Substitutions in an antibody Fv against Glutaredoxin.1

The target is Glutaredoxin.1 from Actinomycetota: MVASEVVVYWRPGCPYCWRLRRALRQRRLPTREVNIWTDPDAAAVVRSIADGNETVPTVVVGDVAMVNPTPAQVIGAVRQQAPQLLAQVASTRWPWTFRGPKLRRR

The starting Fv, numbered sequentially along each chain: VH: QVQLVQSGAEVKKPGASVKVSCKASGYTFTNYAINWMRQAPGQGLEWMGWINPKNGGTTYADKFQGRVTFTLDTSISTAYMELSRLRSDDTAVYYCARIDLRLFLSALDKWGQGTLVTVSS VL: DVVMTQSPLSLPVTLGQPASISCRSSQSLLDSDGDSWLHWYLQKPGQSPQLLIYLVSFREWGVPDRFSGSGSGTDFTLKISRVEAEDVGVYYCMQSLHSPITFGQGTKLEIK

In silico complex, binder last:
């Protein structure tokens, strides 16, 4: 099954949610962000993924559900489950190896 | 269809140079770094370095520094690897492969077919 | 340089049986976010390598689900639940966290 969207479950006041949402936005990955505090059905979905807890951020794409994933894990899952969503993803500056973690400002 | 098509086999004498081409098609060339690997007969894979097509920036593995040069012709979506002062132990199949710069996953997701370079006197 | 050590180097397997390949790195492959930058490739006889699994556990498109990857930090495993004839070839792990990029020595899988 080819997934059509990335769903990011979040709540107000969640710093990990803010970091993940910002990182995905900077990469231009299209996502649907769902506030579990205002959506009881979404909160139930998160509880089914996070062993009865409402742990966020929780990300779902196709058959993959991830609790507190890194941006790389989300991108990896999208590449696997919904590769068409990568069409809009913008290039980012590489922090390692090409001129990597040793790059310095001039 | 995403393809990386490499130039044909080469036979060279010690002390010569070889230039292998890698022509990309089916994708946006500037979105992927081109990596070069080699594989000596019956041996494993060895990374030689890479080139960023957006700015021409290169990184060479220390073993090849001073002998290898990566270049690009973005107008024809082609990368080149030139290895100089060839020795018999440079006999190998040379591969180009790409890494998606947008995703920062660092996986070599598409490889060229390989170019056999034979160095013999 | 980060040394990638695979075990075993030769892996004869009976058709339909499971196979397991170990890859150990001389340095941690964990980045500051907790991702391990480890990938697996298969080189079938007479072919160029092809990406099999990226970022430890994600199967590349078109790779059968009998392939799975696991591990973290320095110790990684590729498993094939039931080996098929098309699985014959040399398997390589590759790390991409540290410069230079380095590969394991390869594991040659053959059908007995």
């Amino acid at each position: 099954m080819v997934a059509s969207e990335v769903v990011v479950y979040w709540r107000p006041g969640c710093p990990y949610c803010w970091r993940l949402r910002r990182a995905l936005r900077q990469r231009r990955l299209p996502t649907r962000e769902v506030n579990i505090w205002t959506d009881p059905d979404a909160a139930a979905v998160v509880r089914s993924i996070a062993d009865g807890n409402e742990t966020v951020p929780t990300v779902v794409v196709g058959d993959v559900a991830m609790v507190n994933p890194t941006p790389a894990q989300v991108i990896g899952a999208v590449r696997q489950q919904a590769p068409q969503l990568l069409a809009q993803v913008a290039s980012t500056r590489w922090p390692w190896t090409f001129r990597g973690p040793k790059l310095r400002r001039r | 269809q995403v393809q990386l098509v490499q130039s044909g086999a080469e036979v060279k004498k010690p002390g010569a140079s070889v230039k292998v081409s890698c022509k990309a098609s089916g994708y946006t060339f500037t979105n992927y770094a081109i990596n070069w690997m080699r594989q000596a007969p019956g041996q494993g894979l060895e990374w030689m370095g890479w080139i960023n097509p957006k700015n021409g920036g290169t990184t060479y593995a220390d073993k090849f520094q001073g002998r290898v040069t990566f270049t690009l012709d973005t107008s024809i979506s082609t990368a080149y690897m030139e290895l100089s002062r060839l020795r018999s132990d440079d006999t190998a199949v040379y591969y180009c492969a790409r890494i998606d710069l947008r995703l920062f996953l660092s996986a070599l997701d598409k490889w060229g077919q390989g170019t056999l370079v034979t160095v013999s006197s | 340089d980060v040394v990638m050590t695979q075990s075993p180097l030769s892996l004869p397997v009976t058709l339909g049986q499971p196979a397991s390949i170990s890859c150990r790195s001389s340095q941690s492959l964990l980045d500051s976010d907790g991702d391990s930058w480890l990938h697996w490739y298969l080189q079938k006889p007479g072919q160029s390598p092809q990406l099999l699994i990226y970022l430890v556990s994600f199967r590349e498109w078109g790779v059968p689900d009998r392939f799975s990857g696991s591990g973290s930090g320095t110790d990684f495993t590729l498993k094939i639940s039931r080996v098929e004839a098309e699985d014959v070839g040399v398997y390589y792990c590759m790390q991409s966290l540290h410069s230079p990029i380095t590969f394991g020595q390869g594991t040659k899988l053959e059908i007995k």

All structures and binding outcomes here are computer predictions, not measurements.

Candidate 1. Carrying light-chain L55N, the binder is predicted to attach less firmly. In CDR-L2, L55 rests against target A72, which the polar asparagine hardly reaches. New contacts elsewhere, including heavy-chain F104 against target A72, apparently do not make up for it. The starting design remains the parent sequence.

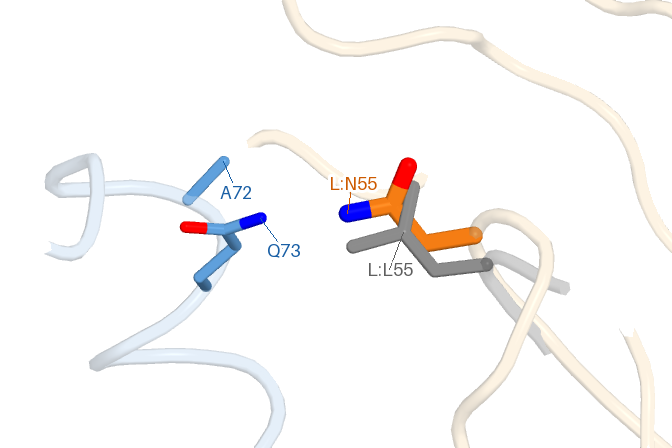
Light-chain L55N beside target A72 and Q73, with the old side chain gray, the new one orange and target residues blue. Here and below, any dashes link polar atoms that lie close in one sampled model; the text counts only contacts that most of the models share.

Candidate 2. Once heavy-chain R102L is introduced, the modelled interaction weakens sharply. This CDR-H3 arginine hydrogen-bonds to the backbone of target L86 and lies against target S91. Leucine cannot be placed reliably, so a need for a long, polar side chain is only an inference. R102 stays.

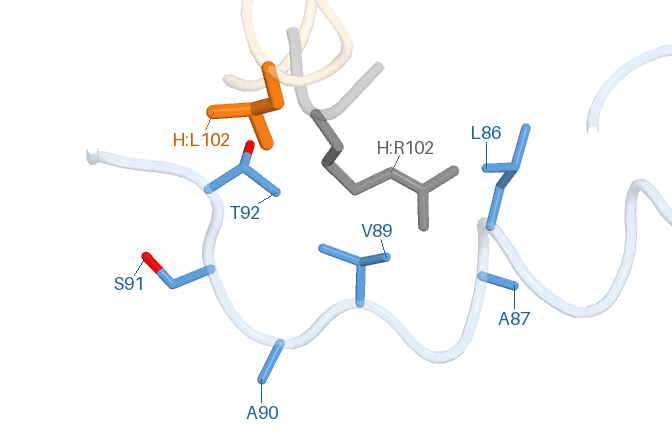
Heavy-chain R102L near target L86, A90 and S91.

Candidate 3. The binder is changed by light-chain F58P, and predicted binding is enhanced. The CDR-L2 phenylalanine covers target Q73, G76 and A77, whereas proline sits on target A72 and the pose shifts. Light-chain D33 gains contact with target A23 and a salt bridge to target R27, and light-chain D35 meets target P71. These gains may outweigh the heavy-chain losses: the R102 hydrogen bond, L103 against target I75 and the D109 salt bridge to target R79. This becomes the parent sequence.

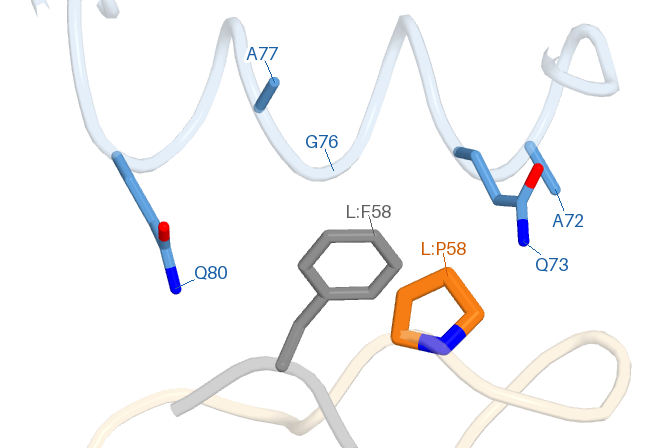
Light-chain F58P with target A72, Q73, G76 and A77.

Candidate 4. Against the parent sequence, heavy-chain L101R/light-chain P58G is computed to bind far more weakly. L101 in CDR-H3 only grazes target S91, while P58 contacts target A72. Neither replacement takes up a dependable position. The added charge or glycine's flexibility could be responsible, and both substitutions are dropped.

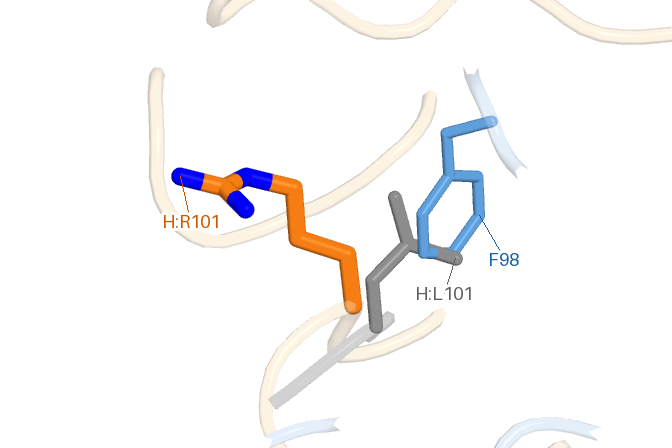
Heavy-chain L101R with target F98.

Candidate 5. Predicted binding strength for heavy-chain G57A/L103G seems level with the parent sequence. Position 57 in CDR-H2 has little contact either way. In CDR-H3, glycine gives up leucine's packing against target L86 and V89. Heavy-chain F104 moves from target R27 to V89, and light-chain D35 gains a salt bridge to target R27, which may compensate. Neither substitution is kept.

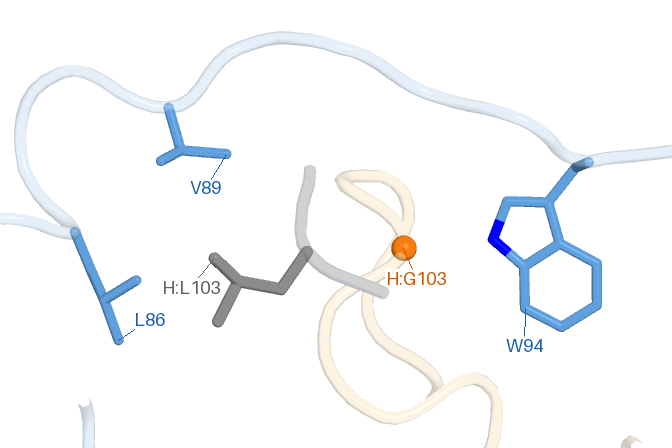
Heavy-chain L103G near target L86, V89 and W94.

Candidate 6. Heavy-chain N52L is expected to make the binder neither tighter nor looser. The CDR-H2 asparagine merely brushes target T97 and F98, and leucine finds no lasting partner, so little seems to be at stake. Heavy-chain T59 picks up contact with target W96, but the parent sequence stands.

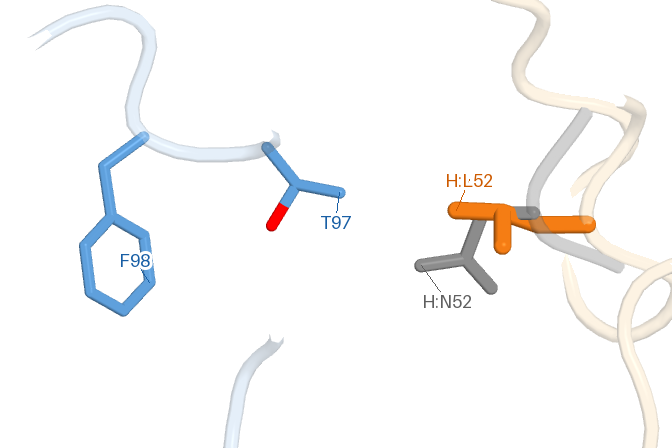
Heavy-chain N52L beside target T97 and F98.

Candidate 7. With light-chain D33K, the binder is predicted to attach much less firmly. D33 in CDR-L1 touches target A23 and forms a salt bridge with target R27. The lysine's placement is uncertain, but reversing the charge plausibly turns attraction into repulsion. D33 is retained.

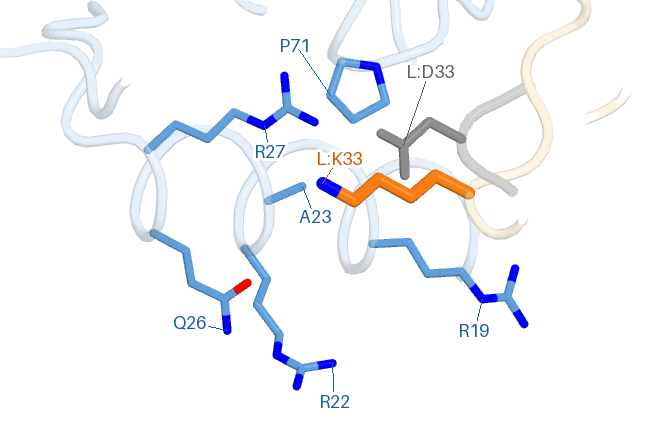
Light-chain D33K among target R19, R22, A23 and R27.

Candidate 8. Once light-chain D35I/S99R is introduced, the computed interaction weakens greatly. D35 in CDR-L1 hydrogen-bonds to target T70 and the backbone of target A72. Isoleucine loses both bonds and lies against target R27 and P71. In CDR-L3, position 99 contacts target W96 as either residue. The pose shifts, and despite new salt bridges elsewhere, heavy-chain S106 and light-chain W37 lose target W94. The missing hydrogen bonds are a plausible cause, though neither substitution is tested alone. Both are discarded.

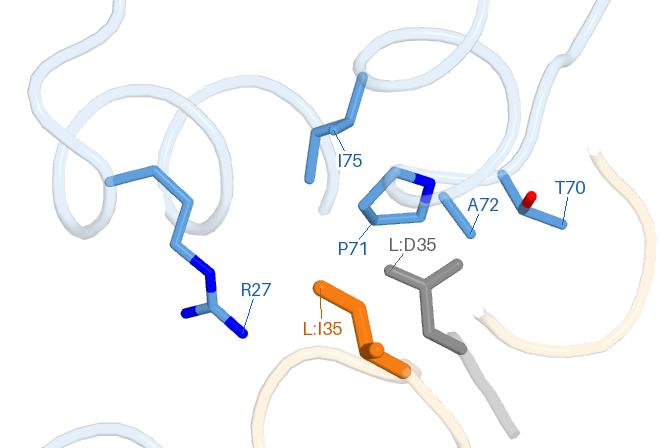
Light-chain D35I with target R27, T70, P71 and A72.

Candidate 9. The binder is changed by heavy-chain L103W, with no net effect on predicted binding. Leucine contacts target L86 and V89, while tryptophan keeps only V89 in a shifted pose. Together with the earlier glycine, this suggests that size matters little here. L103 stays.

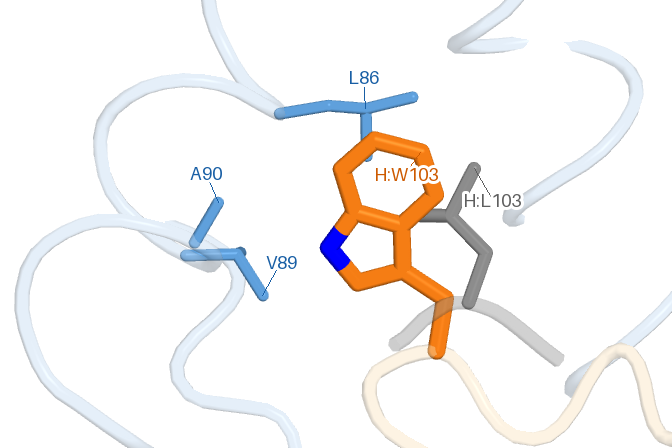
Heavy-chain L103W near target L86, V89 and A90.

Candidate 10. Light-chain S32R and the parent sequence are about equivalent in modelled binding. The CDR-L1 serine skims target R19. Arginine brings a like charge near target R22, and light-chain D35 loses contact with target P71. A flexible side chain at the edge of the interface may soften the repulsion. The substitution is not kept.

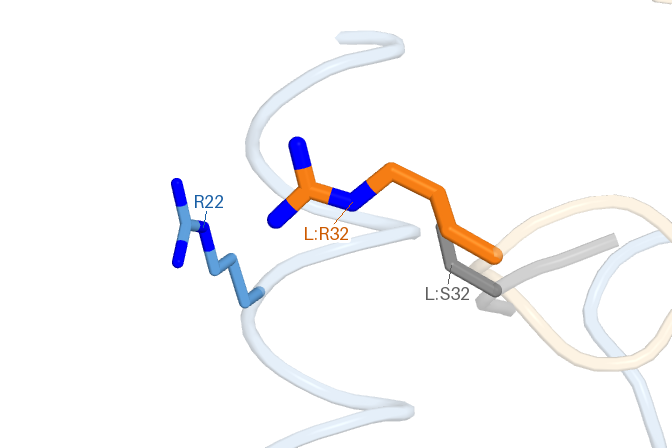
Light-chain S32R beside target R22.

Candidate 11. Computed binding strength for heavy-chain T58D appears on a par with the parent sequence. The CDR-H2 threonine has only glancing contact with target G100 and P101. Aspartate comes near target R99 and R104 but forms no salt bridge, which may be why its charge adds nothing. T58 remains.

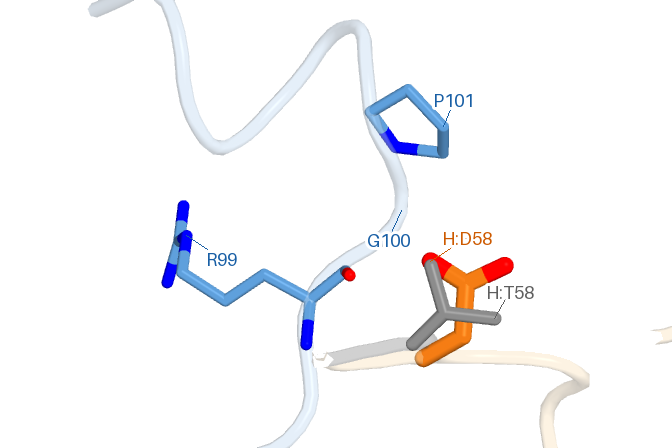
Heavy-chain T58D with target R99, G100 and P101.

Candidate 12. Heavy-chain K54R is predicted to leave the binder about as tight as the parent sequence. The substitution preserves the charge at a CDR-H2 position where neither residue engages the target consistently. It is not carried forward.

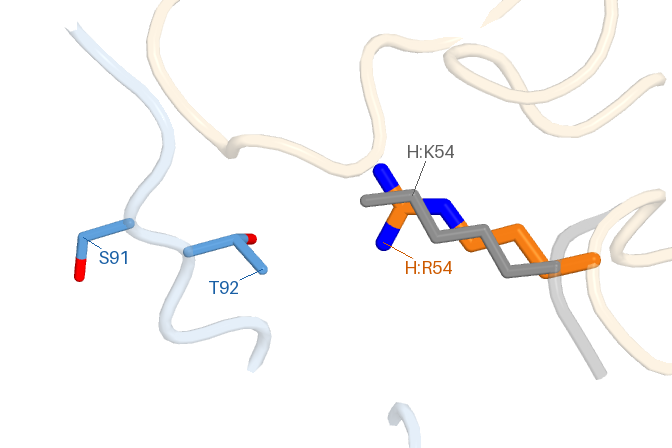
Heavy-chain K54R with target S91 and T92.

Candidate 13. Carrying heavy-chain F104E, the binder is expected to hold the target far less firmly. The CDR-H3 phenylalanine leans on target R27. Glutamate could in principle pair with that arginine, yet it has no well-defined placement. The position may need hydrophobic bulk more than an opposite charge, and F104 stays.

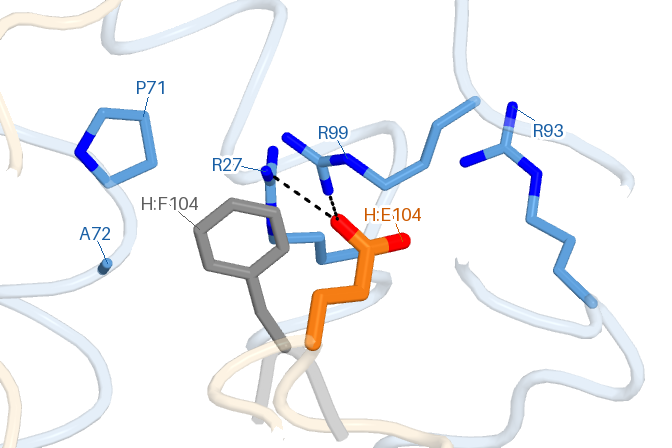
Heavy-chain F104E near target R27, P71 and A72.

Candidate 14. Once heavy-chain F104P is introduced, the predicted interaction weakens severely. The ring that meets target R27 is removed, and where proline sits is unresolved. Proline may distort the loop, but the loss of a large aromatic side chain would explain both this result and the glutamate's. The parent sequence is unchanged.

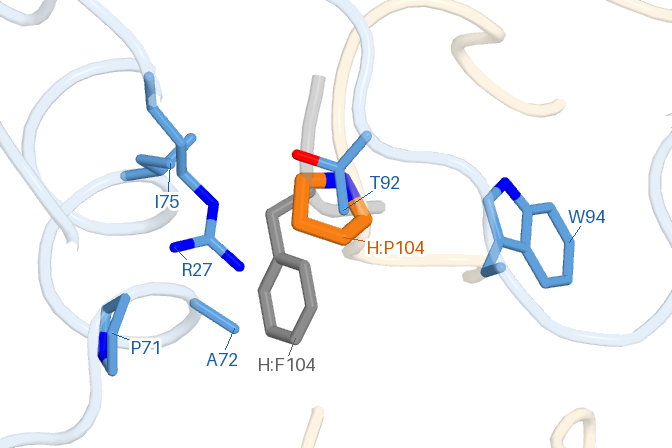
Heavy-chain F104P among target R27, I75 and W94.

Candidate 15. The binder is changed by heavy-chain S106P/light-chain P58F, and a large impairment in modelled binding follows. S106 in CDR-H3 lies against target W94, and P58 against target A72. Neither new residue is placed with confidence. Restoring F58 undoes an earlier gain and proline may strain CDR-H3, but their shares cannot be separated. Both are dropped.

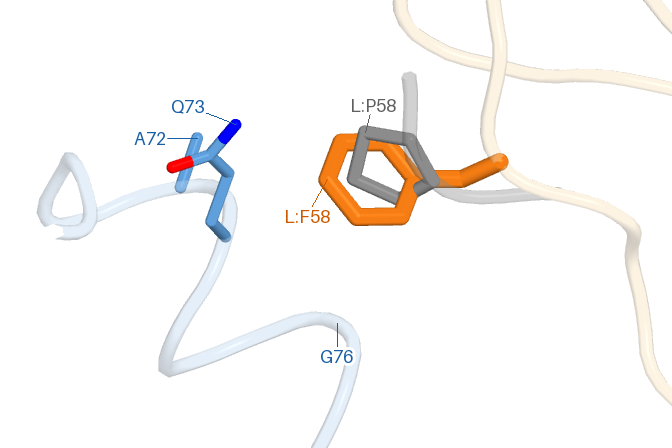
Light-chain P58F beside target A72, Q73 and G76.

Candidate 16. Compared with the parent sequence, light-chain Y54W/S99F is predicted to bind more strongly. Y54 in CDR-L2 contacts and hydrogen-bonds to target R79. Tryptophan gives up that bond but spreads across target A72, I75, G76 and R79. In CDR-L3, F99 keeps serine's contact with target W96, now with an aromatic side chain. Heavy-chain R102 gains target A90, heavy-chain L103 trades target V89 for R93 and W94, and heavy-chain F104 leaves target R27. Broader aromatic packing may explain the gain, though neither substitution can be credited alone. Both are kept.

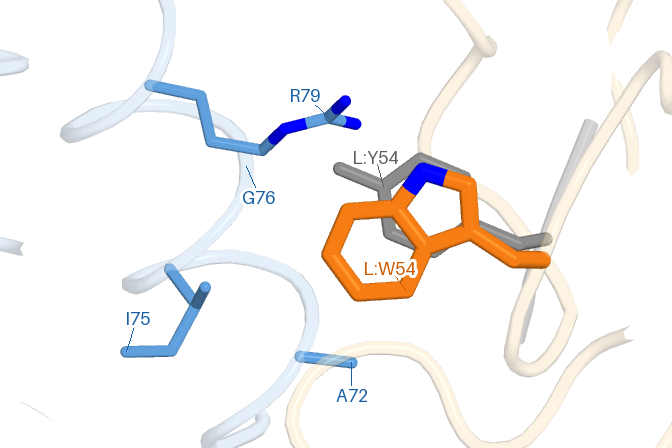
Light-chain Y54W with target A72, I75, G76 and R79.

The best design carries light-chain Y54W/F58P/S99F and is predicted to bind far better than the start: VH: QVQLVQSGAEVKKPGASVKVSCKASGYTFTNYAINWMRQAPGQGLEWMGWINPKNGGTTYADKFQGRVTFTLDTSISTAYMELSRLRSDDTAVYYCARIDLRLFLSALDKWGQGTLVTVSS VL: DVVMTQSPLSLPVTLGQPASISCRSSQSLLDSDGDSWLHWYLQKPGQSPQLLIWLVSPREWGVPDRFSGSGSGTDFTLKISRVEAEDVGVYYCMQSLHFPITFGQGTKLEIK

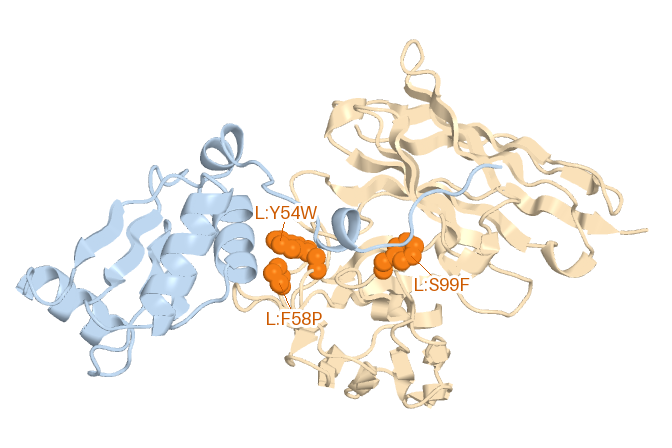
The final complex, with the target pale blue, the binder pale orange and the side chains of light-chain Y54W/F58P/S99F as orange spheres.

Against this target, the predictions favor close packing along the helix that carries target A72 to R79. Light-chain position 58 does better with proline than phenylalanine, and position 55 with leucine than asparagine. Light-chain W54 on this helix and F99 against target W96 are favored as a pair. Heavy-chain position 104, which ends up against target I75, appears to need a large hydrophobic ring.

The predictions also favor aspartates at light-chain 33 and 35, which both pair with target R27 in the final complex, and arginine at heavy-chain 102 beside target A90 and S91. Heavy-chain S106 against target W94 seems worth preserving, although its evidence, like that for light-chain D35, comes from a double substitution.

The changes to avoid are a positive charge at light-chain 33, leucine at heavy-chain 102, and glutamate or proline at heavy-chain 104. Heavy-chain 52, 54, 57, 58 and 103 and light-chain 32 tolerate the substitutions tried, but show no predicted gain from them.